A binder for this site on Myosin-3 from Helicobacter pylori faced a problem of mixed chemistry. The target's helices presented leucines and aromatic rings alongside lysines and glutamates, and covering such a surface means taking water away from oily and charged groups alike.

Target sequence: MEVRGCLNFEFVATTYSAMDLIAYVLSDSKYYLESLYNKASQELKDKKSDKGEKLAELFDLLFEYIKDKKFERLKEPSTYDSTCKSLYPEQNTSQKMQRVVLIGYTYDKKTPPYYTIVDMGS

Starting minibinder, 82 residues: SARAALRRRLSRPERRAVARLILPLRLAPIVLRADEGDSEEERREHAAIYDKYEREAREFAGIPEDEEFSPQISRIRRSLLQ

Here is the predicted structure of the unmutated complex.
């Protein structure tokens, strides 16, 4: 029996057999996607690495293919709103949004959401 | 094997859907472990691990070698060797 709250996507993805990984994702994808989303968000802050962008692309692919109706992707915002978080904490959220970096989501309609990450510029 | 038994119970579209889930799951930790300072040997090791997983996924789903699995995945795989 696995302790679900202690497992992250890196441990699961490197130690599980293909069958165990499939079973885990189909039965407990909430934790896996949350862990990946959080890691992607963290890595996106590193200006010297493209790891965050790669993880965000992988998150988008997984989100598209996991068929759990409790996952709902947020709408891409046109202006900074209460569903957003700036990429860097020092950014001015009253300015025009430069780009959406990683679209957020909800699980089981829970609020607050996993926020949409936006770059507000310098 | 458990994989072979599962393959027999799934339709071709279902097997392709499973393969599309597995590859991003397997690639994420490789992306995290890859380092710009990695030696050529280390980069080849990362790519070899990924290539093993991709081959297994293609065999499971019946995807020929000349069909691109995912443009996003292909781009990320190429970047591991740079």
């Amino acid at each position: 029996m696995e302790v679900r709250g202690c497992l992250n996507f890196e441990f699961v993805a490197t130690t599980y057999s293909a069958m165990d990984l499939i079973a885990y994702v189909l039965s407990d994808s909430k934790y896996y996607l949350e862990s990946l989303y959080n890691k992607a968000s963290q890595e996106l802050k590193d200006k010297k690495s493209d790891k965050g962008e790669k993880l965000a692309e992988l998150f988008d692919l997984l989100f598209e293919y996991i068929k759990d109706k409790k996952f709902e992707r947020l709408k891409e915002p046109s202006t900074y709103d209460s569903t957003c978080k700036s990429l860097y904490p020092e950014q001015n959220t009253s300015q025009k949004m430069q780009r959406v970096v990683l679209i957020g989501y909800t699980y089981d309609k829970k609020t607050p959401p996993y926020y949409t990450i936006v770059d507000m510029g310098s | 094997s458990a994989r072979a038994a599962l393959r027999r119970r799934l339709s071709r579209p279902e097997r392709r859907a499973v393969a599309r889930l597995i590859l991003p799951l397997r690639l994420a930790p490789i992306v995290l472990r890859a380092d710009e300072g990695d030696s050529e040997e280390e980069r080849r090791e990362h790519a070899a691990i990924y290539d093993k997983y991709e081959r297994e996924a293609r065999e499971f789903a019946g995807i020929p070698e000349d069909e691109e699995f995912s443009p996003q995945i292909s781009r990320i795989r190429r970047s591991l060797l740079q």

All structures and outcomes below were computed, and remain plausible predictions untested by experiment. Each round altered the best design so far, called the template.

Round 1 changed Ala34 to Trp, in a binder loop whose backbone hydrogen-bonded to target Lys51. The substitution hurt predicted binding and was dropped. The variant could not be placed reliably, perhaps because the bulky indole crowded the loop.

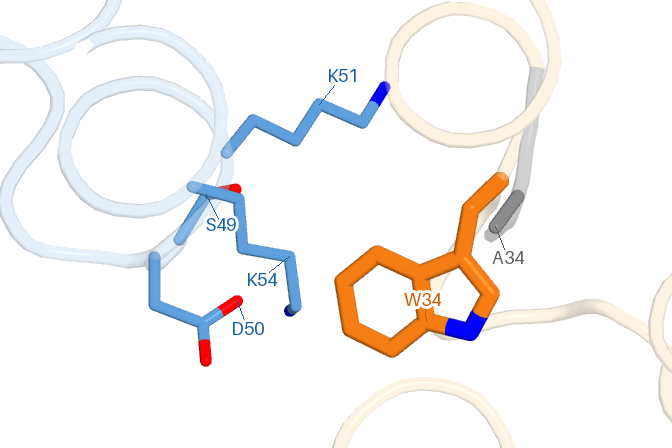
Ala34 to Trp, with the old side chain gray, the new one orange, and target Ser49, Asp50, Lys51 and Lys54 blue. The close-ups each come from a single predicted structure, whose polar contacts are dashed; some don't hold up in repeat predictions, and the text doesn't count them.

Round 2 combined Ile22 to Val and Leu27 to Lys in helix 2 with Gln72 to Tyr in helix 4. The original residues touched target Ile22, Leu58 and Leu61, respectively. Carrying these substitutions, the binder formed a far weaker modelled interaction than the template. Its position was uncertain; a charge beside target Leu58 was one possible cause, though not tested alone.

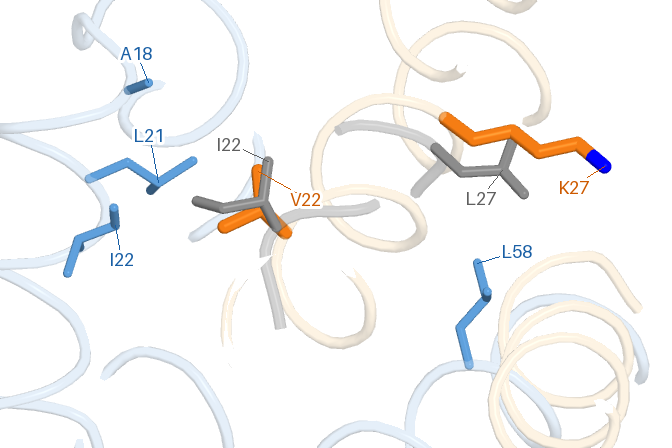
Ile22 to Val and Leu27 to Lys, overlaid on the template's pose near target Ala18, Leu21, Ile22 and Leu58.

Round 3 changed Val31 to Gly, where helix 2 rested against target Lys51, Lys54 and Leu55. Against the template, the variant lost heavily on predicted affinity. No dependable complex emerged. Glycine probably both removed nonpolar contact and loosened the helix.

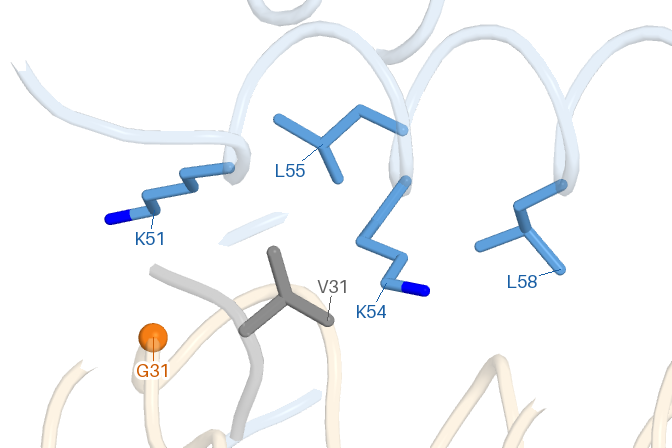
Val31 to Gly beside target Lys51, Lys54, Leu55 and Leu58.

Round 4 made Leu25 to Gln, Ile76 to Lys and Ser79 to Arg. Binder Leu25 lay among target Leu21, Val25, Tyr32 and Leu62; on helix 4, Ile76 touched target Lys54 and Leu58, and Ser79 hydrogen-bonded to that lysine. Computed binding showed a large loss relative to the template. Contacts could not be assigned, but burying an amide and placing positive charges near a lysine were both plausible costs.

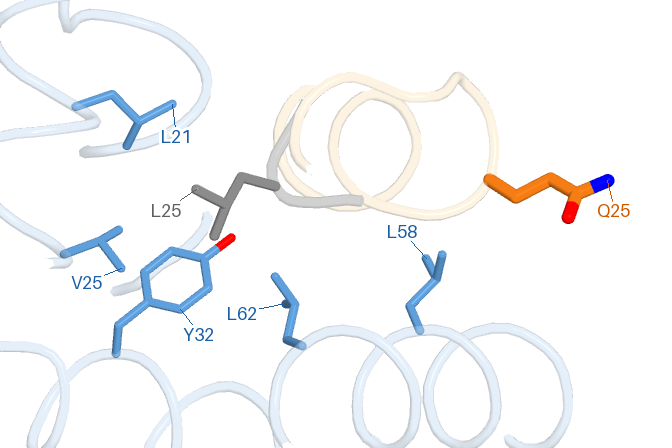
Leu25 to Gln, overlaid on the template's pose among target Leu21, Val25, Tyr32 and Leu62.

Round 5 tried Arg33 to Lys and Glu36 to Asp. The arginine, ending helix 2, formed a salt bridge with target Glu10, while the loop glutamate grazed target Lys48. Modelled binding held steady, and the template stayed. The lysine kept the bridge and the aspartate brushed target Lys48 and Ser49, so conserving the charges apparently changed little.

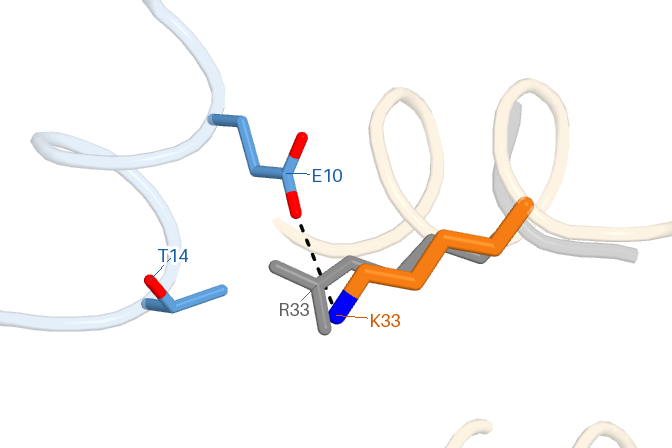
Arg33 to Lys near target Glu10 and Thr14.

Round 6 concerned Ile22 to Asp, Pro24 to Arg and Gln72 to Val, at positions touching target Ile22, Leu62 and Leu61, respectively. Together they hurt predicted binding severely. The model found no trustworthy arrangement, possibly because the new charges faced hydrocarbon that could not replace their water.

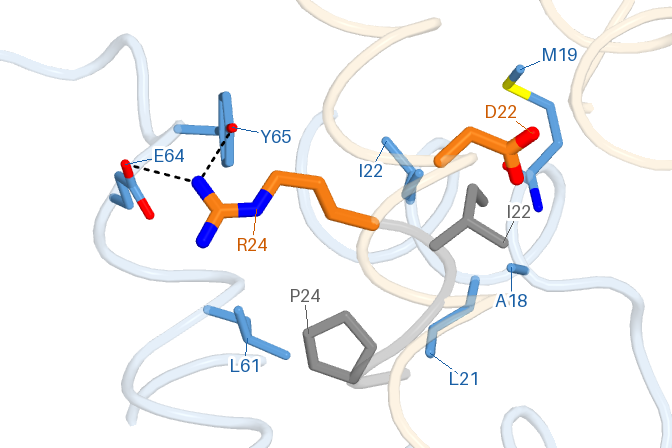
Ile22 to Asp and Pro24 to Arg near target Ala18, Ile22, Leu61 and Tyr65.

Round 7 changed Leu21 to Phe, where helix 2 met target Tyr65 and Ile66. With this substitution, the binder was expected to interact more weakly than the template. Its placement was unresolved; the rigid ring may have fitted less readily than leucine.

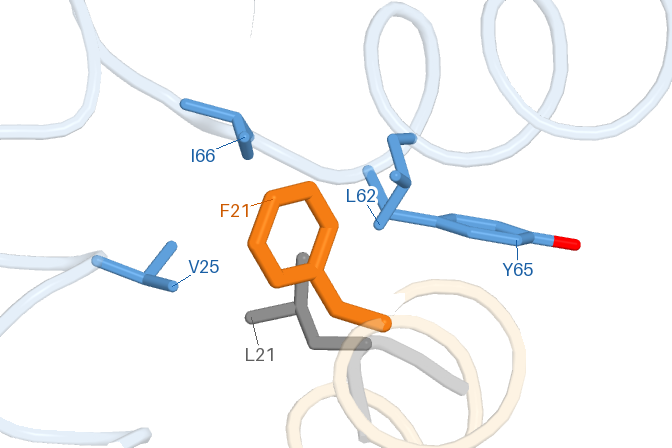
Leu21 to Phe, overlaid on the template's pose beside target Val25, Leu62, Tyr65 and Ile66.

Round 8 combined Arg26 to Leu, Ile73 to Tyr and Ile76 to Trp. The arginine touched target Leu21 and hydrogen-bonded to the backbone of target Ala13 and Tyr16, while the helix 4 isoleucines covered target Leu61, Lys54 and Leu58. The variant fell far behind the template on predicted affinity. Without a reliable structure, neither lost hydrogen bonds nor aromatic crowding could be singled out.

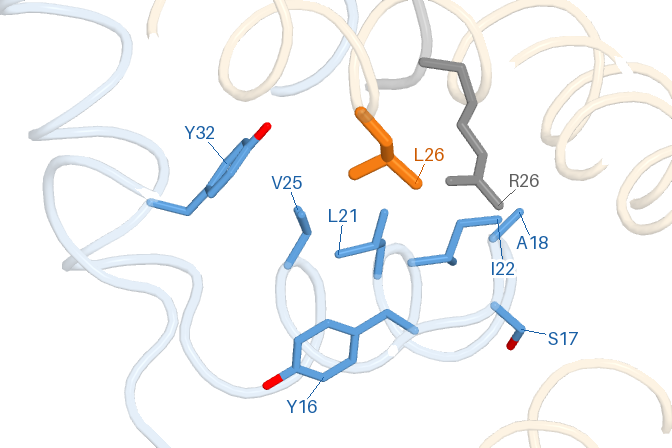
Arg26 to Leu near target Tyr16, Ser17, Ala18 and Leu21.

Round 9 made Pro24 to Val and Arg33 to Met in helix 2. The proline touched target Leu62, and the arginine paired with target Glu10. Computed binding showed a gain, and the variant became the template. The valine reached target Leu58, Leu61, Leu62 and Tyr65, whereas the methionine found no lasting partner. Broader nonpolar contact and a restored helical backbone NH were likely contributors, although neither substitution was isolated.

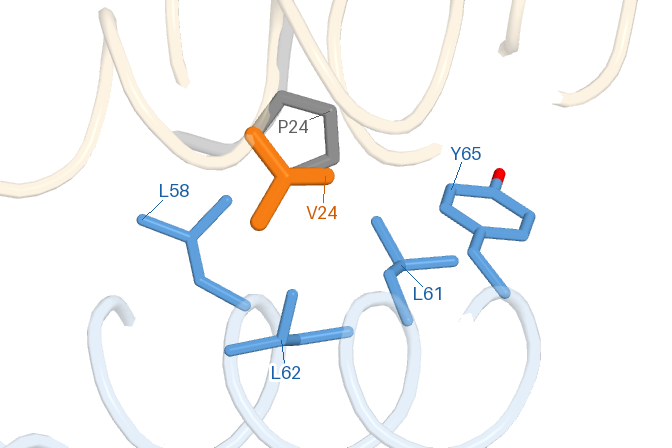
Pro24 to Val among target Leu58, Leu61, Leu62 and Tyr65.

Round 10 tried Glu65 to Ala, in a binder loop lacking consistent contact with the target. Modelled binding stayed about level, leaving the template unchanged. Alanine also made no regular contact, presumably lying too far away to matter.

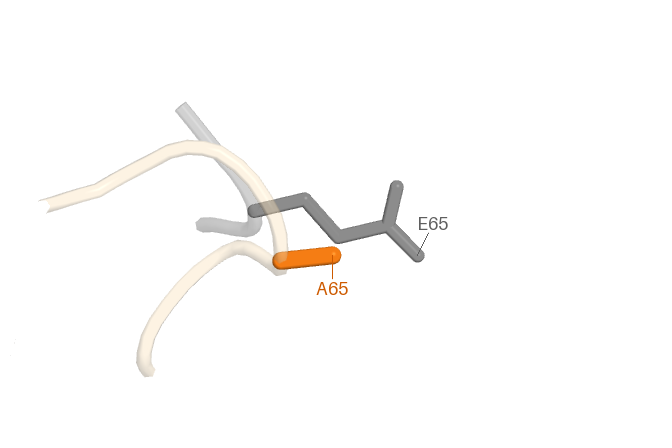
Glu65 to Ala, with no target residue near enough to show.

Round 11 turned to Leu32 to Ile. This helix 2 leucine lay against target Lys39 and Leu55, its backbone hydrogen-bonded to target Lys51. The substitution helped predicted binding and entered the template. Isoleucine kept the same partners, so the contacts did not explain the gain.

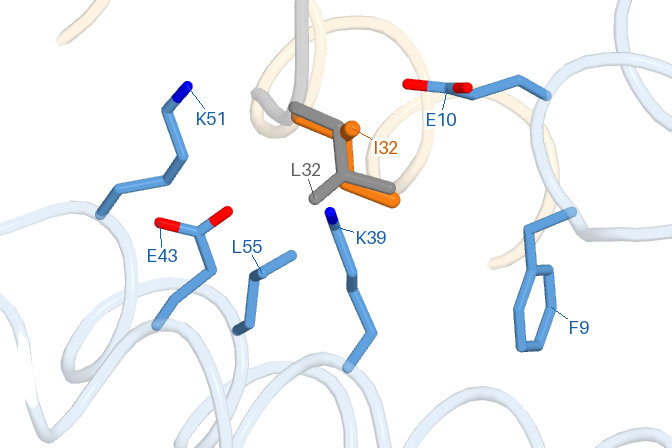
Leu32 to Ile beside target Phe9, Lys39, Lys51 and Leu55.

Round 12 combined Arg3 to Met, Val24 to Leu and Ile32 to Leu. The helix 1 arginine had no stable partner, the valine met target Leu58, Leu61, Leu62 and Tyr65, and the isoleucine met target Lys39, Lys51 and Leu55. So altered, the binder formed a far weaker predicted interaction than the template. The methionine reached target Ala18 and Met19, but binder Leu24 lost target Leu58 and Tyr65, and binder Leu32 traded target Lys39 for Phe9. A poorer fit at position 24 may have compounded the reversal of round 11.

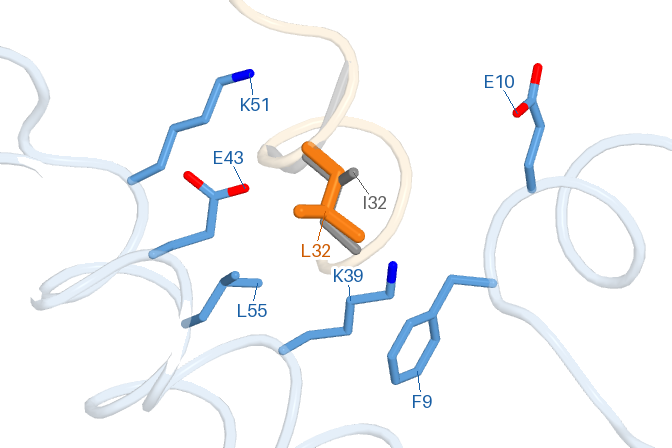
Ile32 to Leu beside target Phe9, Lys39, Lys51 and Leu55.

Round 13 made Arg20 to Ala, Arg26 to Ala and Ile32 to Asp, all in helix 2. Binder Arg20 leaned on target Tyr65, binder Arg26 bonded to the backbone of target Ala13 and Tyr16, and the isoleucine touched target Lys39 and Leu55. Against the template, the variant won by a wide margin on predicted affinity and replaced it.

Binder Ala20 still met target Tyr65, while Ala26 only skimmed target Val12 and Leu21. The aspartate kept the backbone bond to target Lys51 and formed a salt bridge with target Lys39, despite the like charge of target Glu43 nearby. Binder Leu25 gained a backbone hydrogen bond to target Tyr32, and binder Ala28 and Pro29 reached target Leu36 and Leu7, respectively. Smaller side chains and the new charge pair may have seated the helix more closely, but the credit belonged to the set.

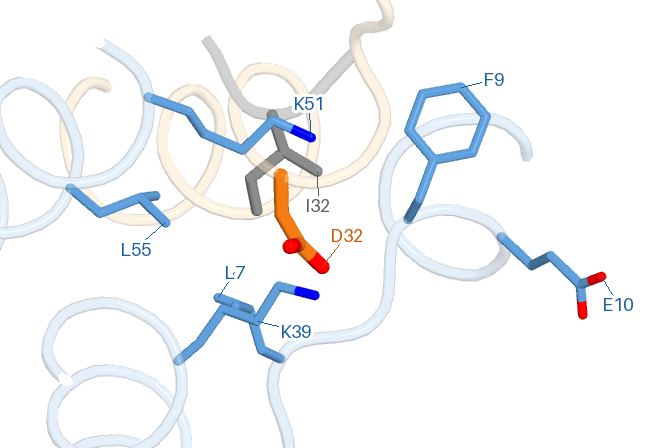
Ile32 to Asp near target Leu7, Lys39, Lys51 and Leu55.

Round 14 combined Val24 to Leu, Ala26 to Gln and Val31 to Ile. Binder Val24 touched target Leu58, Leu61 and Leu62, the alanine grazed target Val12 and Leu21, and binder Val31 met target Lys54, Leu55 and Leu58. The result for computed binding was a large loss relative to the template. The leucine added target Tyr65 and the glutamine engaged target Leu21, but the isoleucine lost target Leu58, and binder Ala28 and Pro29 left target Leu36 and Leu7. The extra bulk probably propped the helix outward.

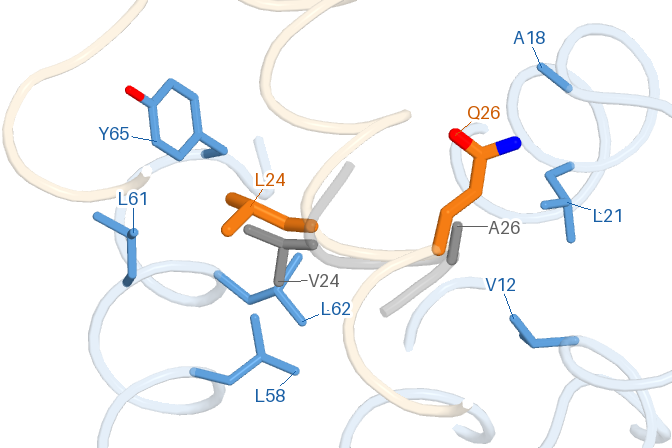
Val24 to Leu and Ala26 to Gln near target Val12, Leu21, Leu58, Leu62 and Tyr65.

Round 15 tried Pro29 to His, where helix 2 nestled against target Leu7, Asn8, Phe9 and Val12. Modelled binding dropped sharply. Histidine hydrogen-bonded to target Tyr32, but binder Leu25 lost its own bond to that tyrosine, and binder Ala28 left target Leu36. The larger ring seemingly disturbed its neighbours' fit.

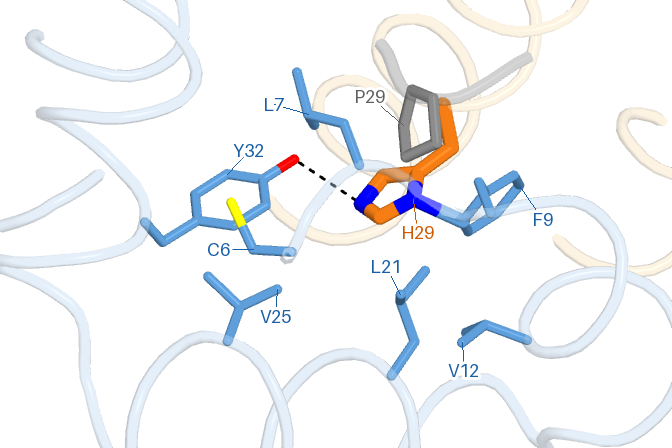
Pro29 to His among target Leu7, Phe9, Val12 and Tyr32.

Round 16 took up Leu27 to Phe, Pro29 to Leu and Tyr53 to Phe. The leucine touched target Leu58 and the proline sat by target Leu7 and Phe9; the helix 3 tyrosine contacted target Val12, Ala18 and Leu21 and hydrogen-bonded to that valine's backbone. The set greatly hurt predicted binding. The binder shifted: its Phe27 kept target Leu58, its Leu29 met target Phe9, Val12 and Ala13, and its Phe53 moved toward target Tyr16 and Ser17. Both the missing hydroxyl and the replaced proline may have contributed.

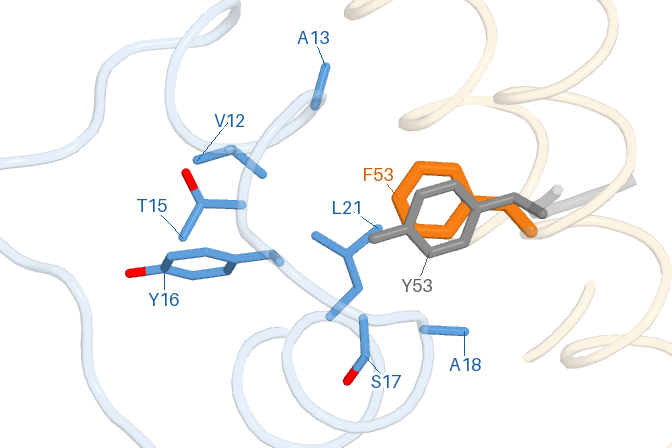
Tyr53 to Phe near target Val12, Tyr16, Ser17, Ala18 and Leu21.

Round 17 changed Pro29 to Ile alone, again at the contact with target Leu7, Asn8, Phe9 and Val12. Carrying it, the binder was predicted to interact far more weakly than the template. Isoleucine met target Phe9, Ala13 and Leu21, while binder Leu25 and Ala28 lost target Tyr32 and Leu36. As with histidine and leucine, a longer side chain apparently prevented close seating.

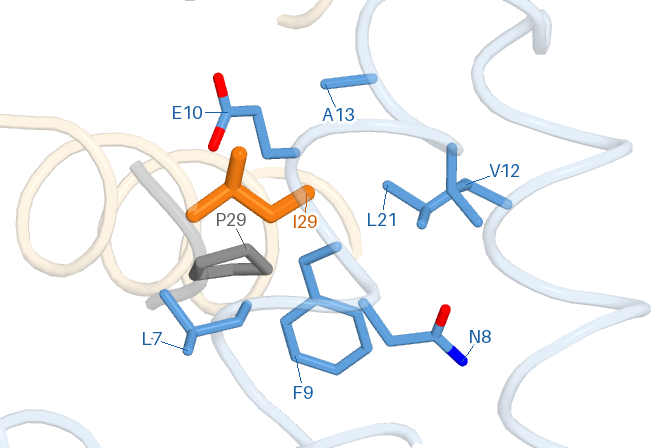
Pro29 to Ile among target Leu7, Phe9, Val12, Ala13 and Leu21.

The best design was therefore that of round 13, carrying Arg20 to Ala, Pro24 to Val, Arg26 to Ala, Leu32 to Asp and Arg33 to Met. Its interface was modelled with confidence, and its predicted binding far exceeded that of the start.

Final sequence: SARAALRRRLSRPERRAVAALILVLALAPIVDMADEGDSEEERREHAAIYDKYEREAREFAGIPEDEEFSPQISRIRRSLLQ

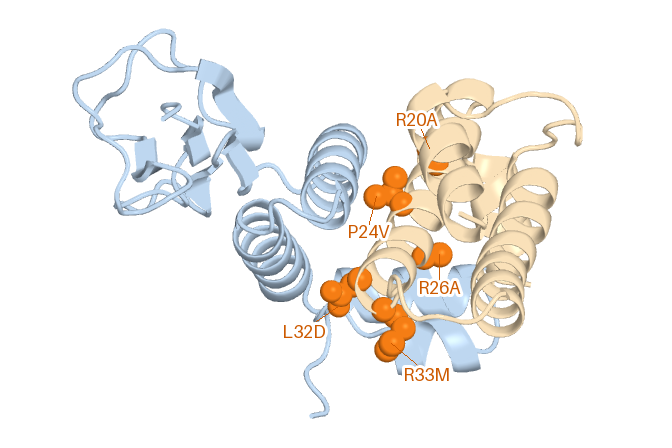
The final complex, with the target pale blue, the binder pale orange and side chains differing from the start as orange spheres.

The predictions favored a closely seated helix 2, with aliphatic side chains at binder positions 21, 22, 24, 25, 27 and 31 covering the target's nonpolar surface. They preferred compact residues where the fit was tight, most clearly Pro29 and, within combinations, Val24 and Ala26. Polar groups in the best model had specific partners: binder Asp32 with target Lys39, binder Tyr53 with the backbone of target Val12, and binder Arg75 and Ser79 with target Glu57 and Lys54. The predictions disfavored glycine at binder position 31, phenylalanine at 21, tryptophan at 34 and larger residues at 29. Less directly, the combined substitutions argued against charges facing the target's leucines and large aromatic rings on helix 4.